Q: The target is a carboxypeptidase-like regulatory domain-containing protein from Aquirufa.

Target sequence: MLAFLCLILLPNLEPQTIHGQIMDQRGNTLHGVRITMNHSRTISDTKGQFTINNVSEIGNIRFSAIGYSTYTQTIHAHLKDMKVILKEQIPEIGQQP

Starting minibinder: GETVVYEVDLPDVDPKSRFFLNVPEPDDPDRHRQVPAEVRAERLPDGRTRVRLTVRAEDADGAGPDELAILVITGDSLEILPAPPNLREISRRQ

Structure prediction before any mutation:
Amino acid sequence: MLAFLCLILLPNLEPQTIHGQIMDQRGNTLHGVRITMNHSRTISDTKGQFTINNVSEIGNIRFSAIGYSTYTQTIHAHLKDMKVILKEQIPEIGQQP
Amino acid sequence: GETVVYEVDLPDVDPKSRFFLNVPEPDDPDRHRQVPAEVRAERLPDGRTRVRLTVRAEDADGAGPDELAILVITGDSLEILPAPPNLREISRRQ
Repeated sequence: MLAFLCLILLPNLEPQTIHGQIMDQRGNTLHGVRITMNHSRTISDTKGQFTINNVSEIGNIRFSAIGYSTYTQTIHAHLKDMKVILKEQIPEIGQQP
Repeated sequence: GETVVYEVDLPDVDPKSRFFLNVPEPDDPDRHRQVPAEVRAERLPDGRTRVRLTVRAEDADGAGPDELAILVITGDSLEILPAPPNLREISRRQ
């Protein structure tokens, strides 16, 4: 009885692949952006494009690059494509509130 | 409760897309949470899409427009727009 209940309740999530492109706020593509989700990671190419494999449809996808604000997005749906704009960090030297 | 309306004009976006407002988590600013919003979107004469998101003030206060993000979902595609340059609060009620 207990073994059958555990088998029925096990999650049956299929891994998926997300493709995307990363740009700055001016529309320039961003090479070298680190993308992580679950235990998968990748880096954007010279056209700002990425493909991250073996991810679940639910989780947090994180985008980070030196000179840009890190952004983490929770996703709850089966997505095939993402278009991501990263915000440039403005150096604080000489620009204090 | 009190509600606020945020407005943004987006180029090259279908007004029939789904739109969401993301607000930074107070204890982890790298994370954003989607807040419940009533959304109205319309095509402007110049081709941009005007999006108005009505949210509860308690869900959005504590963050300025430069800390918010707009998400656009069209079919299976997601676009993330942090701090769009013309995102603005246009009204408050109650």

A: All structures and binding effects discussed here are computed, not measured.

Q: In the first step, does the binder's E79M variant bind less well than the starting design?

A: No, it is predicted to bind better, and becomes the current lead. Binder strand residue Glu79 lies against target Lys83 and forms a salt bridge with it. Methionine keeps only the packing, so a nonpolar side chain may suit the lysine's hydrocarbon stem.

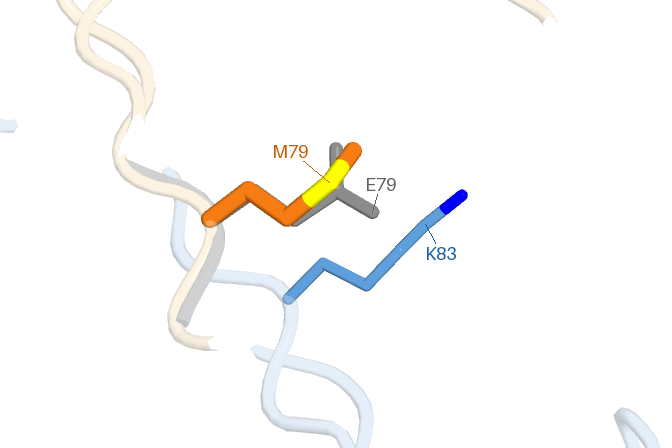
E79M beside target Lys83, with the old side chain gray, the new one orange and target residues blue. These views use one predicted model apiece and draw its polar contacts as dashes; some don't hold up in repeat predictions, and the text doesn't count them.

Q: Sum up the effect of L71N.

A: A large predicted improvement, which is carried forward. On another binder strand, Leu71 rests against target Gln73, whereas asparagine hydrogen-bonds to it. Matching one amide with another probably helps. Nearby contacts shift too: binder His32 gains backbone pairing with target Thr72, binder Ile80 trades target Gln73 for Phe63, and binder Leu78 leaves target Met82.

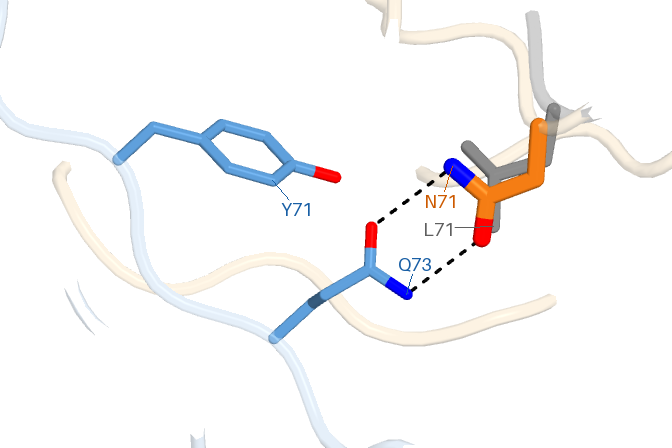
L71N with target Tyr71 and Gln73.

Q: Judge D30Y+L78H+P84L: does binding drop?

A: Yes, predicted binding drops sharply. In the current lead, Asp30 pairs with the backbone of target Thr72. Binder Leu78 pairs with target Asp81 and Lys83 while touching Leu79, and binder Pro84 only grazes target Gln25. The variant cannot be placed reliably, and no single substitution can be blamed.

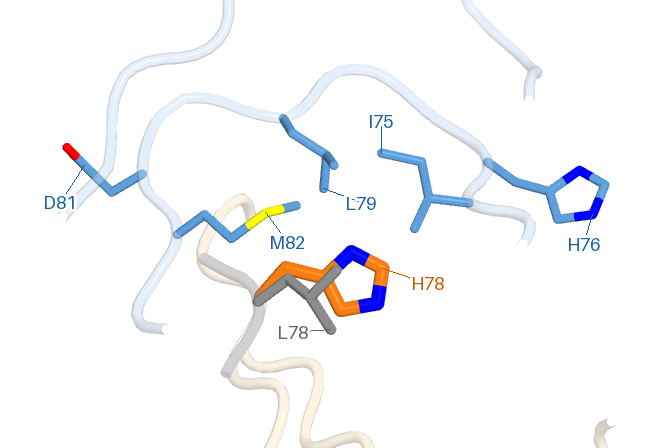
L78H near target Ile75, Leu79, Asp81 and Met82.

Q: Does D76L+I80Y+P85L bind less well than the current lead?

A: Yes, much less well in the prediction. Binder Leu76 cannot keep the aspartate's salt bridge to target Lys80, and binder Leu85 loses the proline's contact with target Gln25. Binder Ile80 nestles among target Phe63, Tyr71, Met82 and Val84. Of these, tyrosine reaches only Tyr71, and it also loses the backbone bond to target Ile85. The ring may be too bulky, though its effect is not isolated.

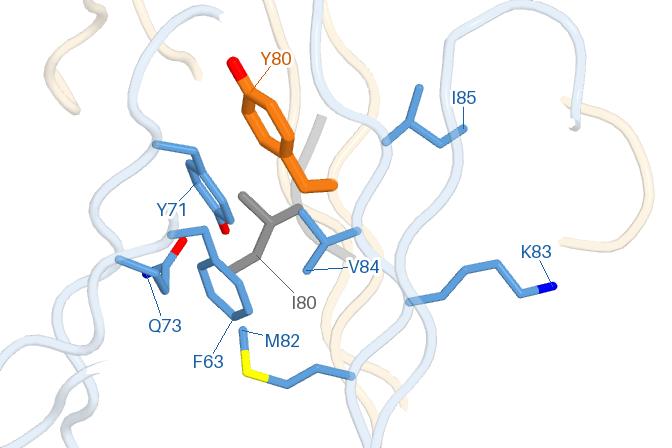
I80Y among target Phe63, Tyr71, Met82 and Val84.

Q: What effect does I73V have on predicted binding?

A: None. Binder Ile73 just brushes target Ala77, and the shorter valine makes no lasting contact, so there seems little to lose. The current lead keeps isoleucine.

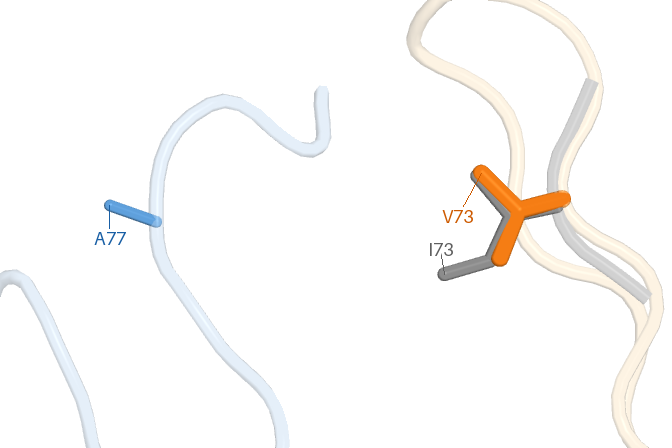
I73V beside target Ala77.

Q: Does binding drop with A69R?

A: Yes, modelled binding falls steeply. Binder strand residue Ala69 sits against target Tyr71. Arginine retains that contact and adds a hydrogen bond to the backbone of target Ile85. However, binder Asn22 loses its hydrogen bonds to target Tyr71 and Gln73, and binder Asp76 its backbone bond to target Asp81. Accommodating the long side chain may disturb the wider fit.

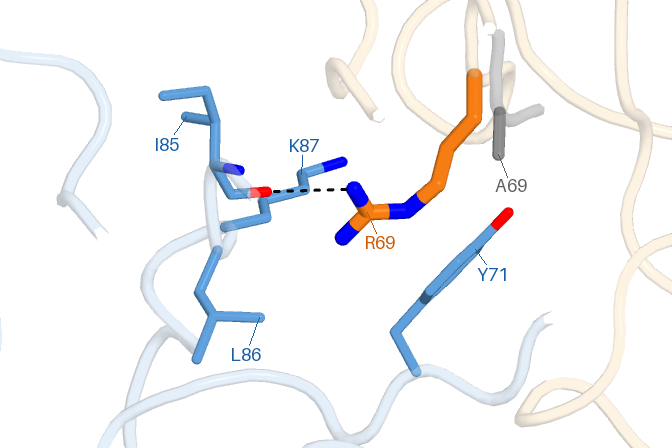
A69R with target Tyr71, Ile85, Leu86 and Lys87.

Q: Does L81I bind less well?

A: No, it is expected to bind about as well, and is not adopted. Either side chain at this binder strand position lies against target Ile85, which suggests that the two similar hydrophobic shapes do the same job.

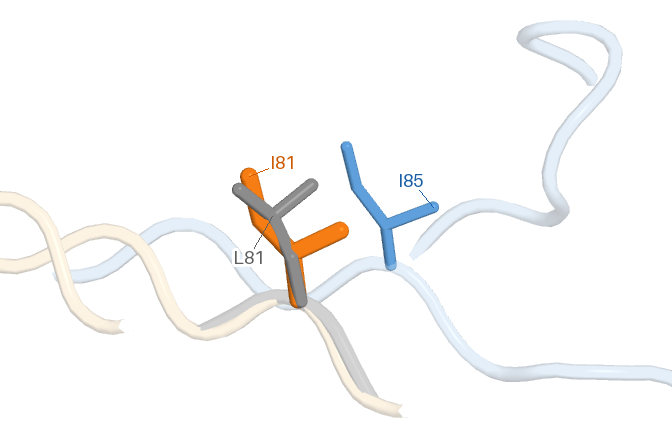
L81I beside target Ile85.

Q: Briefly, what is the consequence of H32Q+I80L+L81H?

A: A large computed decline. In the current lead, His32 and Ile80 both touch target Tyr71 and pair with the target's backbone, while binder Leu81 covers target Ile85. The variant has no dependable bound structure, so it is unclear which of these interactions suffers.

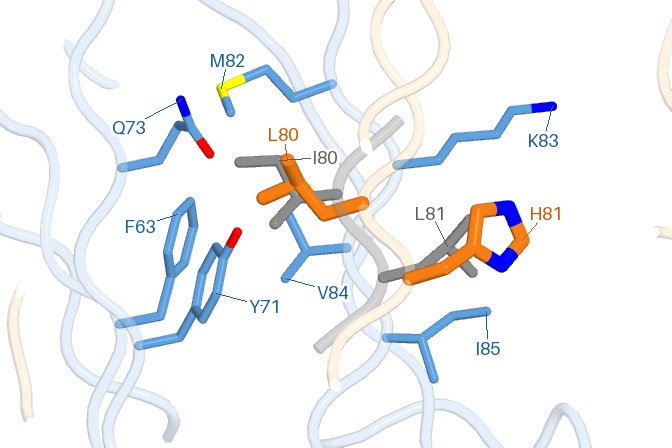
I80L+L81H near target Phe63, Tyr71, Val84 and Ile85.

Q: Judge D76S+L78P+L81F: does binding fall?

A: Yes, it is predicted to fall a long way, and the binding arrangement becomes uncertain. Serine lacks the charge that binder Asp76 offers target Lys80. Proline lacks the backbone NH available to binder Leu78 for strand pairing, and phenylalanine adds bulk where binder Leu81 meets target Ile85. Any of these could contribute.

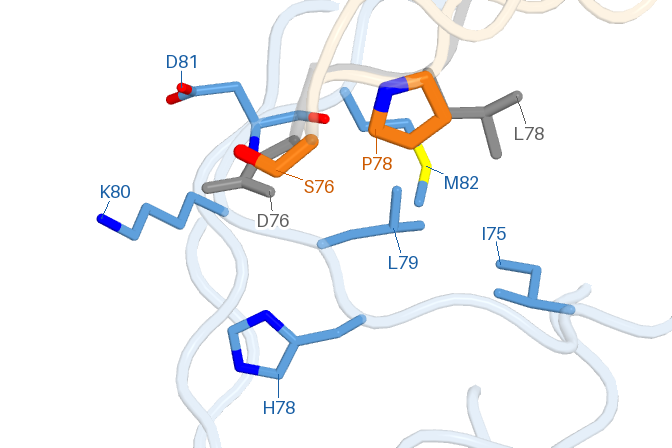
L78P+D76S, with the variant laid onto the earlier design's pose, near target Leu79, Lys80 and Asp81.

Q: Does D66N bind less well than the current lead?

A: No, about equally well by computation, so Asp66 stays. This binder loop residue has a backbone hydrogen bond to target Lys87, which asparagine hardly reaches. That bond appears to matter little.

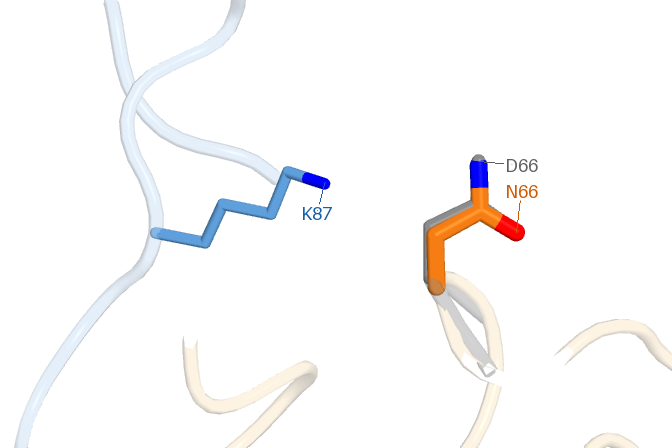
D66N beside target Lys87.

Q: How would you sum up N22Q+R31Q+D66E?

A: No appreciable predicted change, and the current lead stands. Binder Gln22 loses the asparagine's hydrogen bonds to target Tyr71 and Gln73, and binder Glu66 only skims target Lys87. Binder Gln31 keeps the arginine's contact with target Thr72 and adds a hydrogen bond to target Asn60. These effects may cancel, or each may be small.

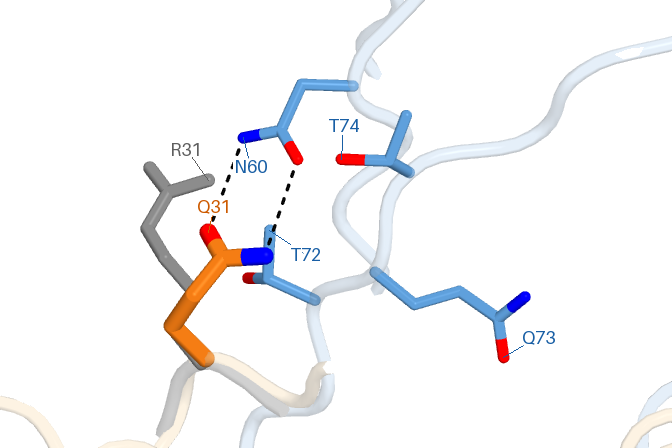
R31Q with target Asn60 and Thr72.

Q: Does binding drop with A83V?

A: Yes, it drops in the prediction. Binder loop residue Ala83 touches target Lys87 and hydrogen-bonds through its backbone to target Gln25. Valine loses both interactions, and binder Pro85 also comes off that glutamine. A branched side chain may fit this loop poorly.

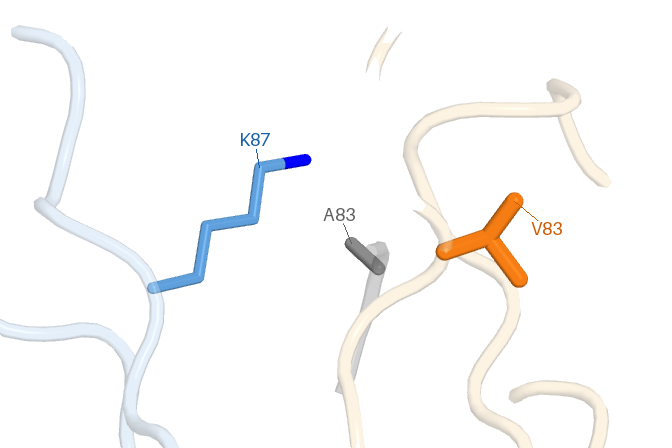
A83V beside target Lys87.

Q: Does P85E weaken binding?

A: No, modelled binding holds steady, and the proline is retained. Binder Pro85 rests on target Gln25 while glutamate scarcely meets it, suggesting that this loop contact is dispensable.

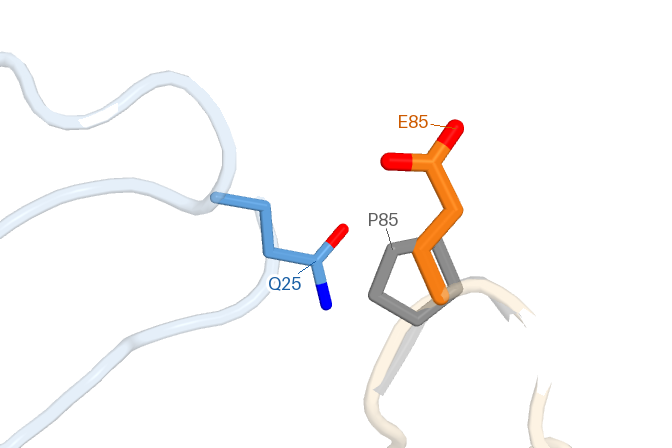
P85E beside target Gln25.

Q: Describe the predicted consequence of N22Q+H32Y+P82V.

A: Improvement. All three substitutions join the current lead. Binder Val82 keeps the proline's contacts with target Gln25 and Tyr71, adds packing against target Leu86 and Lys87, and pairs with the backbone of target Ile85. Valine has the NH that proline lacks, which plausibly extends the strand pairing. Binder Tyr32, like histidine, touches target Tyr71 and pairs with Thr72, while binder Gln22 again gives up the asparagine's hydrogen bonds. The credit cannot be assigned to any one change.

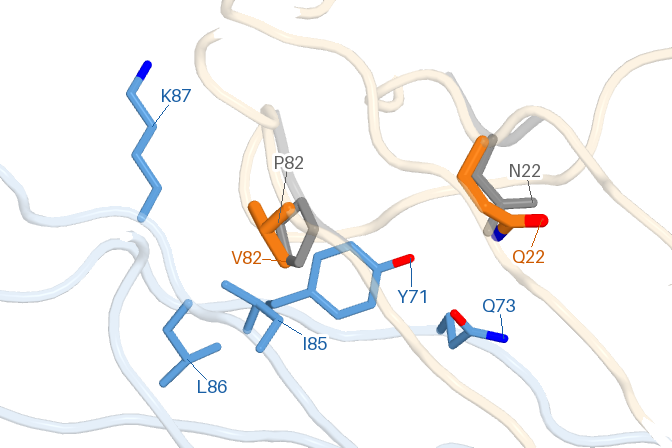
P82V+N22Q with target Tyr71, Gln73, Ile85, Leu86 and Lys87.

Q: Judge Y32L: does binding drop?

A: Yes, computed binding drops heavily. Binder Leu32 still touches target Tyr71 and pairs with Thr72, so the contacts at this position do not explain the loss. Histidine and tyrosine both have flat aromatic rings, which may suit the target's tyrosine better than leucine does.

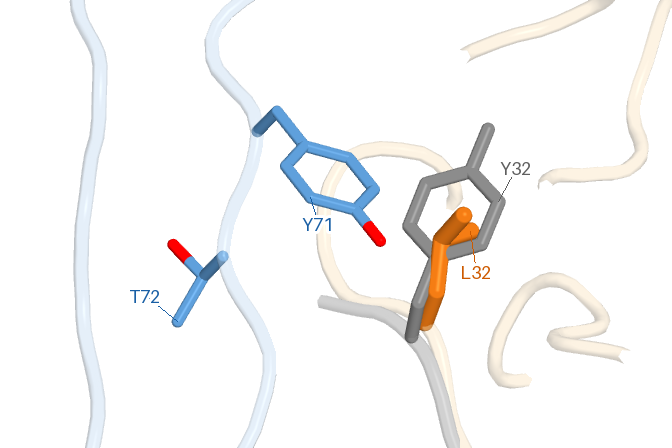
Y32L with target Tyr71 and Thr72.

Q: Does A69M+I80M+P84L bind less well than the current lead?

A: Yes, it is predicted to bind far less well, with no trustworthy placement on the target. Binder Ala69 and Ile80 both meet target Tyr71, while binder Pro84 is peripheral. Two longer methionines might crowd that tyrosine, but this step does not separate the substitutions.

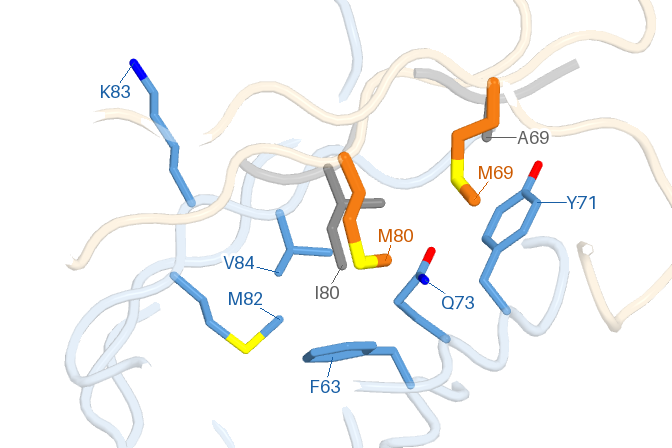
I80M+A69M near target Phe63, Tyr71, Met82 and Val84.

Q: Which design comes out best overall?

A: The one carrying N22Q+H32Y+L71N+E79M+P82V. It is predicted to bind far better than the start, and its interface is modelled with confidence.

Its sequence: GETVVYEVDLPDVDPKSRFFLQVPEPDDPDRYRQVPAEVRAERLPDGRTRVRLTVRAEDADGAGPDELAINVITGDSLMILVAPPNLREISRRQ

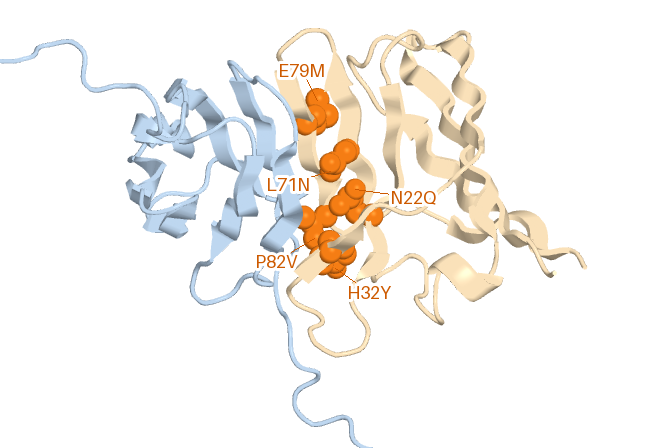
The whole final complex, with the target pale blue, the binder pale orange and side chains that differ from the start as orange spheres.

Q: What does this target want from a binder?

A: The predictions favor backbone pairing along two stretches. Binder Asp76, Leu78, Ile80 and Val82 run along the target from Lys80 to Ile85, and binder Asp30 and Tyr32 hold target Thr72.

Single substitutions support methionine at binder position 79 against target Lys83, and a hydrogen-bonding asparagine at 71 facing target Gln73. They also favor an aromatic ring at binder position 32 and small alanines at 69 and 83. Evidence from combined changes is less certain, but points to an acidic residue at binder position 76 and aliphatic ones at 78, 80 and 82, specifically leucine, isoleucine and valine. Binder positions 66, 73, 81 and 85 tolerate the single substitutions tried.

The predictions argue against arginine at binder position 69, leucine at 32 and valine at 83. More tentatively, they discourage replacing binder Ile80 or putting proline in the pairing strand.